Nanobody mutations against a bacterial carboxymuconolactone decarboxylase-like domain-containing protein

Target sequence: MQPGAPAGDTPPPQPPWLSVIEHRDPQFADSYLAMRERILKDGAIPAKYKLLIGMVTDAIAAHPDGVRTLADNARAAGATEPEVTEAVEVGYLYGGTAALVMGANAFGG

Starting nanobody, numbered sequentially along the chain: EVQLVESGGGVVQPGGSLRLSCVASRILSDSSLMAWYRQTPGNQRDWLATIINDDRKRYADSVKGRFTVSRDNAKNTVYLQMNSLRPEDTALYYCRDLFGDYWGQGTLVTVSS

Backbone model:
């Protein structure tokens, strides 16, 4: 970061909810992280599409930051703009207009 | 706790090379989807490279052929080898776990004559 760069947006080393859980039950947190990796790794479904599945789940759950983050991570994993678009449309089919509104966060920003 | 620590940044002349390291306190599998980004002041973070596994790597056009991502699973470390550096490569460099939302503090690379 250069001197005079945008201040104040240093992300935490891990999500606060995970820190809360880890404090109460560190063995559980370790198991969660191992299971997350096992689920999301490249496998029968390429990782990029698993990330898009997560994005759609967040759109239905009304979590706009998750939609944005998972869409961007899917792109970094190789998802194309048409693939992101179709995933958002699937979210609309099963989650209705509310999920479509949330899904639009995949493209803003 | 899960942390990512970048290191290896510094000042280098145009045409030079640097190798950045990203050490995870807890990488539980060699299947982790890890990526490198960089950020200049006033701009959003730009994706540079992703290592999906040892045989599958992706690069942004701006760095393809000059940067190489790799991983040493025994050391829980991901590397970014940067060759043929240019002044426009000056930035704060971050590694990221694409299954989470973790960002480290980054490591500064300055390319100047």
């Amino acid at each position: 970061m250069q001197p005079g760069a945008p201040a104040g947006d240093t992300p935490p080393p891990q999500p606060p909810w995970l820190s809360v859980i880890e404090h109460r039950d560190p063995q559980f947190a370790d198991s969660y992280l191992a299971m997350r990796e096992r689920i999301l790794k490249d496998g029968a479904i390429p990782a990029k599409y698993k990330l898009l599945i997560g994005m759609v789940t967040d759109a239905i759950a009304a979590h706009p930051d998750g939609v944005r983050t998972l869409a961007d991570n899917a792109r970094a994993a190789g998802a194309t703009e048409p693939e992101v678009t179709e995933a958002v449309e699937v979210g609309y089919l099963y989650g209705g207009t509310a999920a479509l509104v949330m899904g639009a966060n995949a493209f803003g920003g | 706790e899960v942390q990512l620590v970048e290191s290896g940044g510094g000042v280098v002349q145009p045409g030079g090379s640097l190798r950045l390291s990203c050490v995870a306190s807890r990488i539980l599998s060699d299947s982790s989807l890890m990526a490198w980004y960089r950020q200049t002041p006033g701009n959003q973070r730009d994706w540079l490279a992703t290592i999906i596994n040892d045989d599958r790597k992706r690069y942004a056009d701006s760095v393809k052929g000059r940067f190489t991502v790799s991983r040493d699973n025994a050391k829980n470390t991901v590397y970014l080898q940067m060759n043929s550096l240019r002044p426009e490569d000056t930035a704060l460099y971050y590694c990221r776990d694409l299954f989470g939302d973790y960002w480290g503090q980054g490591t500064l690379v300055t390319v100047s004559s």

All structures and binding effects here come from computation, not measurement.

1. The T50F/R58S variant is predicted to reduce binding relative to the starting sequence. In the binder's CDR2, Thr50 rests against target Ala76 and hydrogen-bonds to its backbone, while Arg58 lies against target Gly78. Phenylalanine cannot make that bond and serine has less reach, but the variant cannot be placed reliably, so the cause is uncertain.

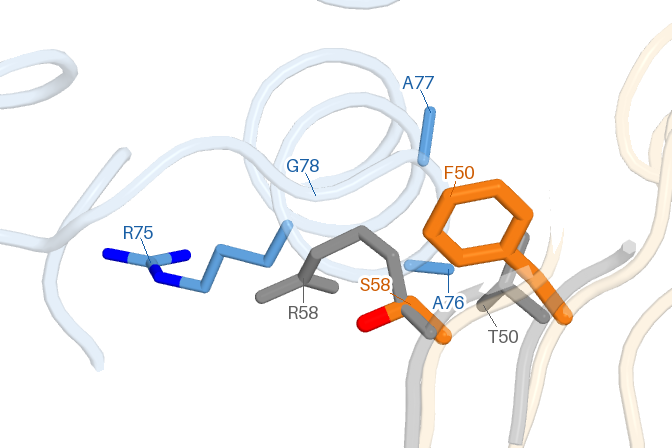
T50F and R58S beside target Arg75 to Gly78, with old side chains gray, new ones orange and target residues blue. These views use one predicted model apiece and draw its polar contacts as dashes; only those that persist from model to model count as bonds in the text.

2. L98Q/F99W vs the parent sequence -> predicted worse. In CDR3, Leu98 contacts target Asn73 and Ala76, and Phe99 sits against target Arg36, Glu37, Leu40 and Lys41. Both hydrophobic contacts are altered at once, and no dependable complex emerges to tell their effects apart.

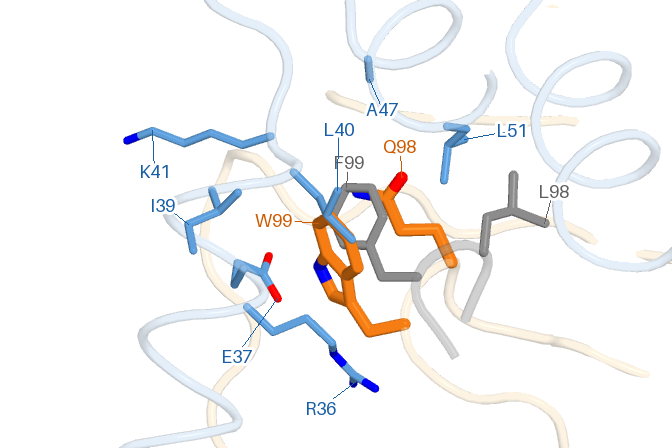
L98Q and F99W overlaid on the parent pose, with target Arg36, Glu37, Leu40 and Lys41.

3. With F99W alone, the modelled binder appears to bind far less tightly. Its position on the target is unresolved, but the larger indole ring plausibly does not fit where phenylalanine meets target Leu40.

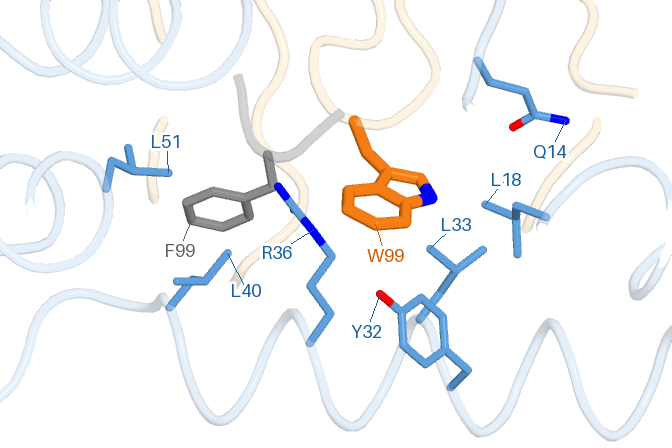
F99W with target Leu33, Arg36, Leu40 and Leu51.

4. When T50M goes into the binder, predicted affinity falls sharply. Methionine lacks the hydroxyl that Thr50 offers the backbone of target Ala76, and it may be too long for the space. There is no trustworthy structure to confirm either explanation.

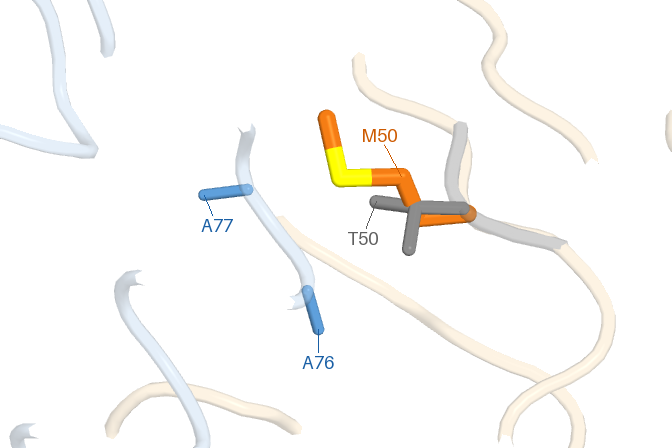
T50M overlaid on the parent pose, with target Ala76 and Ala77.

5. The L98E variant reduces computed binding relative to the parent sequence. Its docking is uncertain. Placing a carboxylate where binder Leu98 meets target Asn73 and Ala76 would probably strip water from a charge with little in return.

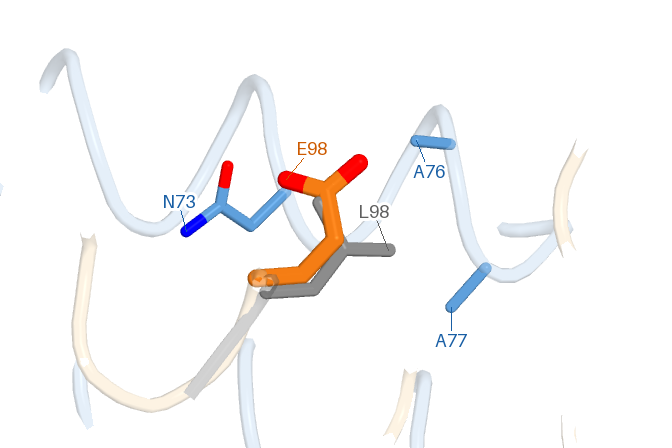
L98E overlaid on the parent pose, with target Asn73, Ala76 and Ala77.

6. T50S/I52V vs the parent sequence -> predicted better. In CDR2, Ser50 keeps the hydrogen bond to target Ala76 with less bulk, while Val52 gives up isoleucine's contact with target Asp42. The binder shifts, so that its Leu33, Gln44 and Tyr94 reach target Ala77, Arg68 and Pro11, respectively. It loses a hydrogen bond from Ser32 to target Glu37 and another from the Leu98 backbone to target Asn73. The smaller side chains may let it settle better, though neither is tested alone. Both mutations carry forward.

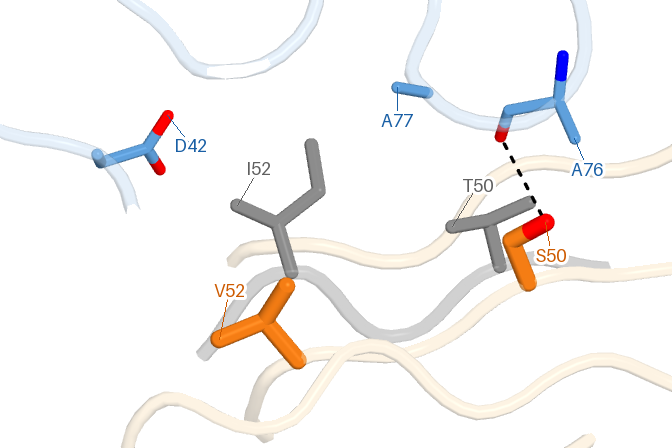
T50S and I52V with target Asp42, Ala76 and Ala77.

7. With R26H/R58F, the binder is expected to bind about as tightly as the new parent sequence. Arg26 in CDR1 now only grazes the target, and histidine finds no lasting contact. Binder Phe58 still lies against target Ala77 and Gly78, without arginine's hydrogen bond to the Ala77 backbone. Bonds from binder Ser29 and Gln44 to target Glu37 and Arg68 also go, at little apparent net cost. Neither mutation is kept.

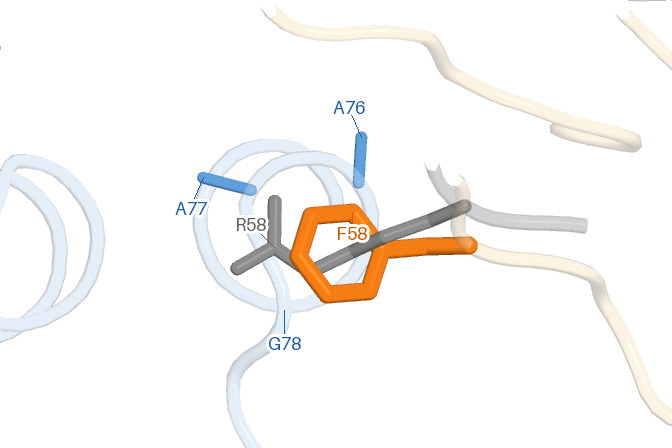
R58F with target Ala76, Ala77 and Gly78.

8. When S32H is introduced, computed affinity drops steeply. Ser32 in CDR1 makes a backbone hydrogen bond with target Glu37. Histidine could in principle do the same, so crowding by its ring is one possible explanation, but the variant has no well-defined placement.

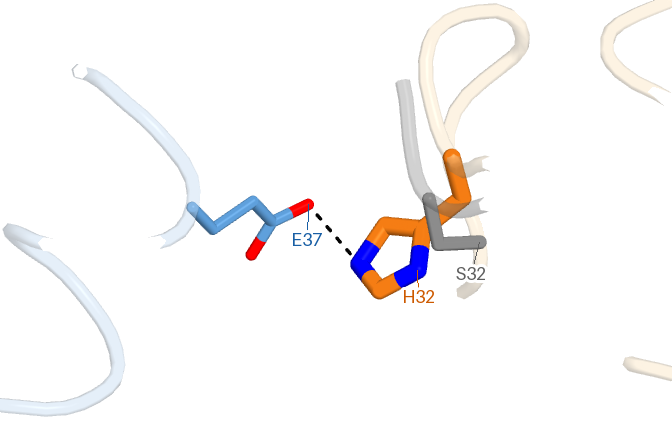
S32H with target Glu37.

9. The S50I variant greatly reduces predicted binding. It removes the hydroxyl that bonds to the backbone of target Ala76 and yields no reliable complex. Together with the methionine and phenylalanine variants, this suggests that binder position 50 needs a small hydrogen-bonding side chain.

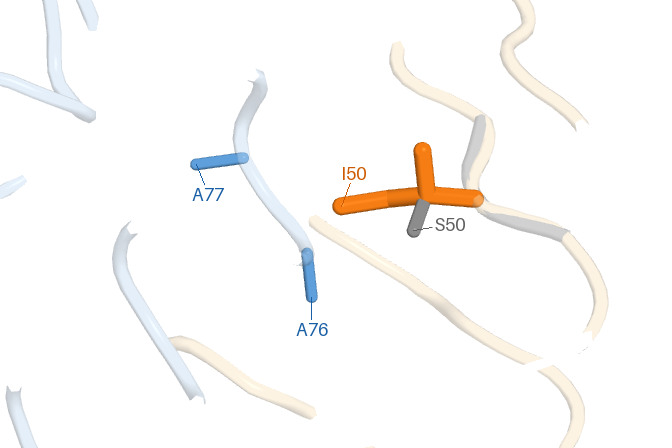
S50I overlaid on the parent pose, with target Ala76 and Ala77.

10. S31W vs the parent sequence -> predicted far worse. Ser31 in CDR1 sits against target Lys41, where tryptophan may simply be too bulky. The variant's geometry is too uncertain to check this.

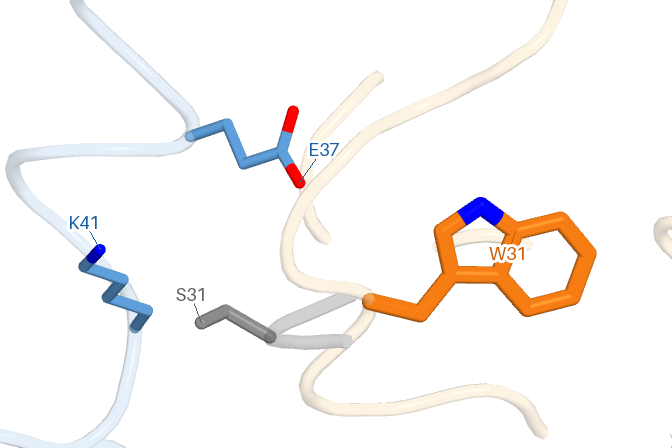
S31W with target Glu37 and Lys41.

11. With L33P/G100S, the binder is predicted to bind far less tightly. In the parent sequence, CDR1 Leu33 contacts target Ala77, and CDR3 Gly100 brushes the target's own Leu33. Proline could distort the binder's backbone, and serine puts a polar group near a hydrophobic one. Without a credible pose or single mutants, neither can be blamed.

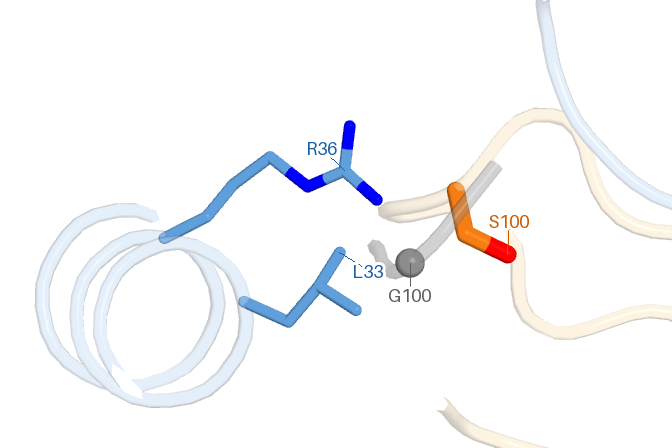
G100S with target Leu33 and Arg36.

12. When S31R and G100N go in together, modelled affinity falls a long way. Binder Arg31 would bring bulk and positive charge toward target Lys41, while Asn100 would present a polar amide to target Leu33. Either could be unfavorable, but the new contacts cannot be established.

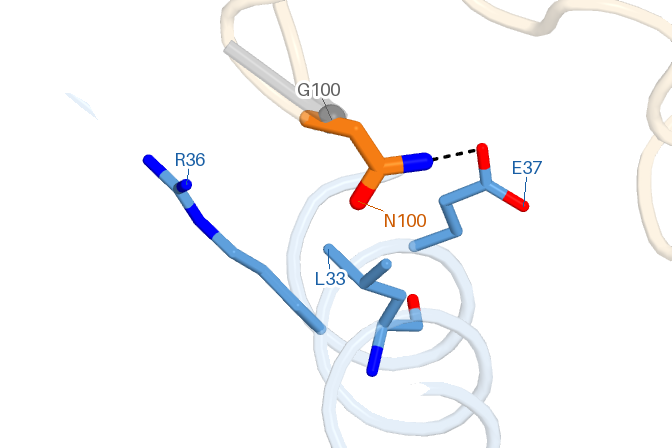
G100N with target Leu33, Arg36 and Glu37.

13. The R58N/L98I variant improves predicted binding relative to the parent sequence. Binder Asn58 only skims target Ala76 to Gly78, giving up arginine's close contact and its hydrogen bond to the Ala77 backbone. Binder Ile98 meets target Asn73 as leucine does. These contacts do not explain the gain. Both mutations join the parent sequence.

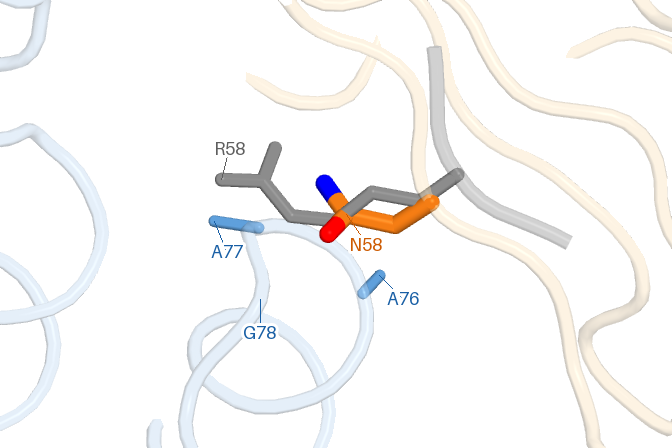
R58N with target Ala76, Ala77 and Gly78.

14. S31D/F99A vs the parent sequence -> predicted far worse. Binder Asp31 stays against target Lys41 and adds a backbone-to-backbone hydrogen bond with target Asp42. Ala99 retains most of phenylalanine's neighbors but no longer reaches target Ala47. The binder moves, losing the bonds from its Ser29 and Ser32 to target Glu37 and the contact from its Asp101 to target Pro15. Losing the ring's hydrophobic surface is a plausible cause, though an acid beside target Asp42 may also contribute.

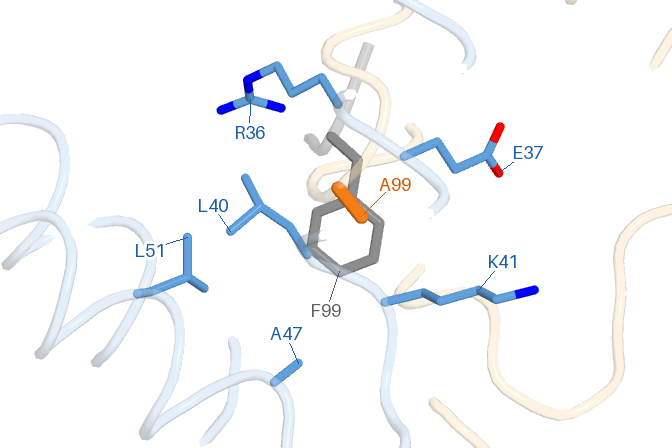
F99A with target Arg36, Glu37, Leu40, Lys41 and Ala47.

15. With G100L, the modelled binder appears to bind more tightly. Leucine settles against target Leu33, which glycine hardly reaches. This hydrophobic contact seems to outweigh two changes at target Glu37: the backbone hydrogen bond from binder Ser32 disappears, and binder Asp97 brings a like charge close. G100L carries forward.

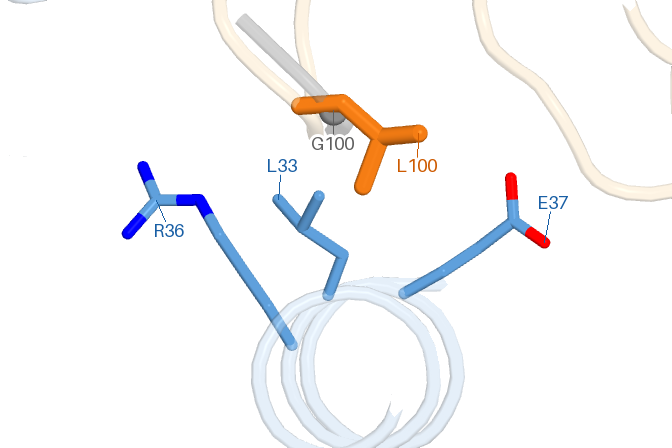
G100L with target Leu33, Arg36 and Glu37.

16. When F99I and D101Q enter CDR3, predicted affinity falls. Ile99 keeps the backbone hydrogen bond to target Arg36 and still meets Leu40 and Lys41, but it trades Ala47 for contact with Arg36 and Glu37. Binder Gln101 stays on target Pro15 and adds Arg36. Target Ala47 is also lost in the F99A variant, hinting that the ring's reach matters, although both variants include a second mutation.

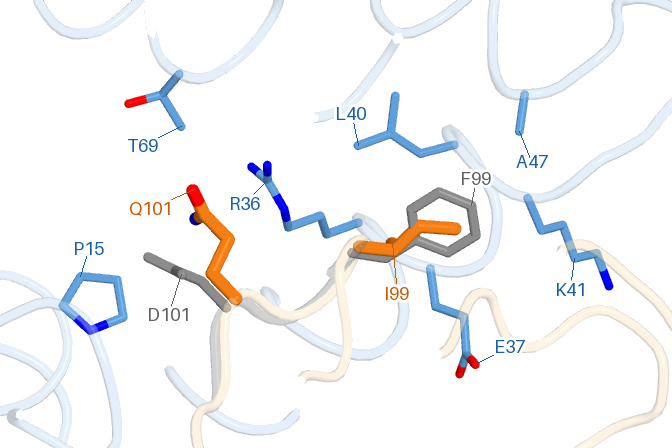
F99I and D101Q with target Pro15, Arg36, Leu40, Lys41 and Ala47.

17. The F99Y/Y102L variant does essentially nothing to computed binding. Binder Tyr99 preserves phenylalanine's contacts, including target Ala47. In CDR3, Leu102 still touches target Gln14 but loses tyrosine's hydrogen bond to it and its contact with target Leu33. A new hydrogen bond from binder Arg45 to the backbone of target Asp9 may compensate, as may contact between binder Leu100 and target Arg36. The parent sequence stands.

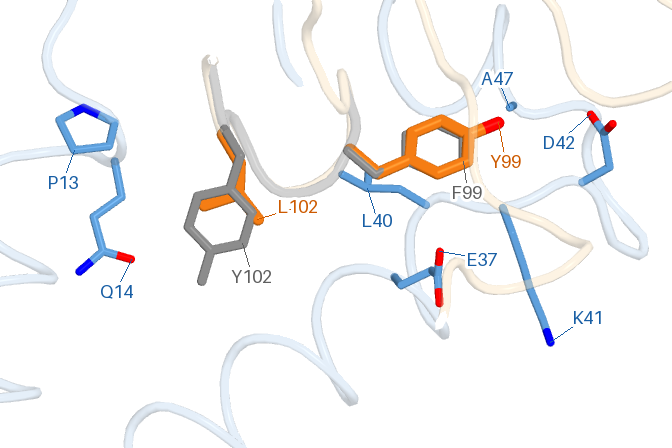
F99Y and Y102L with target Gln14, Leu40, Lys41 and Ala47.

The best design carries T50S, I52V, R58N, L98I and G100L. It is predicted to bind far better than the starting nanobody, and its interface is modelled with confidence.

Final sequence: EVQLVESGGGVVQPGGSLRLSCVASRILSDSSLMAWYRQTPGNQRDWLASIVNDDRKNYADSVKGRFTVSRDNAKNTVYLQMNSLRPEDTALYYCRDIFLDYWGQGTLVTVSS

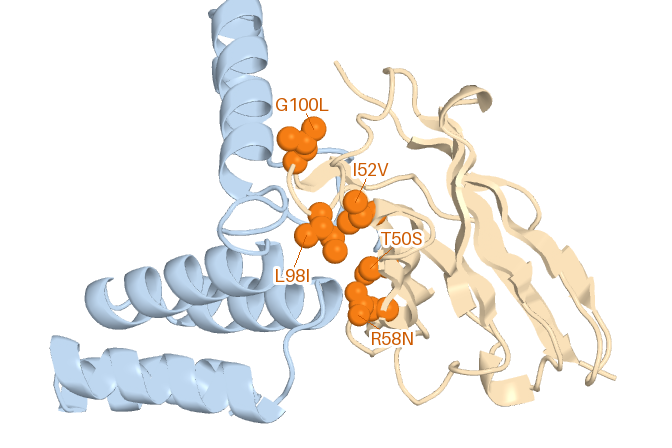
The final complex, with the target pale blue, the binder pale orange and side chains that differ from the start as orange spheres.

Against this target, the predictions favor a hydrophobic stretch in CDR3. Ile98 lies against target Asn73, Leu100 covers target Leu33, and a single aromatic ring at position 99 spans target Leu40, Lys41 and Ala47. Phenylalanine supplies that ring, and tyrosine appears tolerated. They also favor serine at binder position 50, bonded to the backbone of target Ala76, and small residues at 31 and 32, near target Lys41 and Glu37. Supporting contacts, never tested by mutation, include the salt bridge from binder Arg56 to target Asp42 and the hydrogen bond from binder Arg96 to target Asn73. Binder positions 26, 58 and 102 look more permissive.

The predictions disfavor larger hydrophobic side chains at binder position 50, bulky rings at 31 or 32, glutamate at 98 and tryptophan at 99. On the weaker evidence of paired mutations, they also argue against proline at 33, a nonaromatic residue at 99 and polar side chains at 100.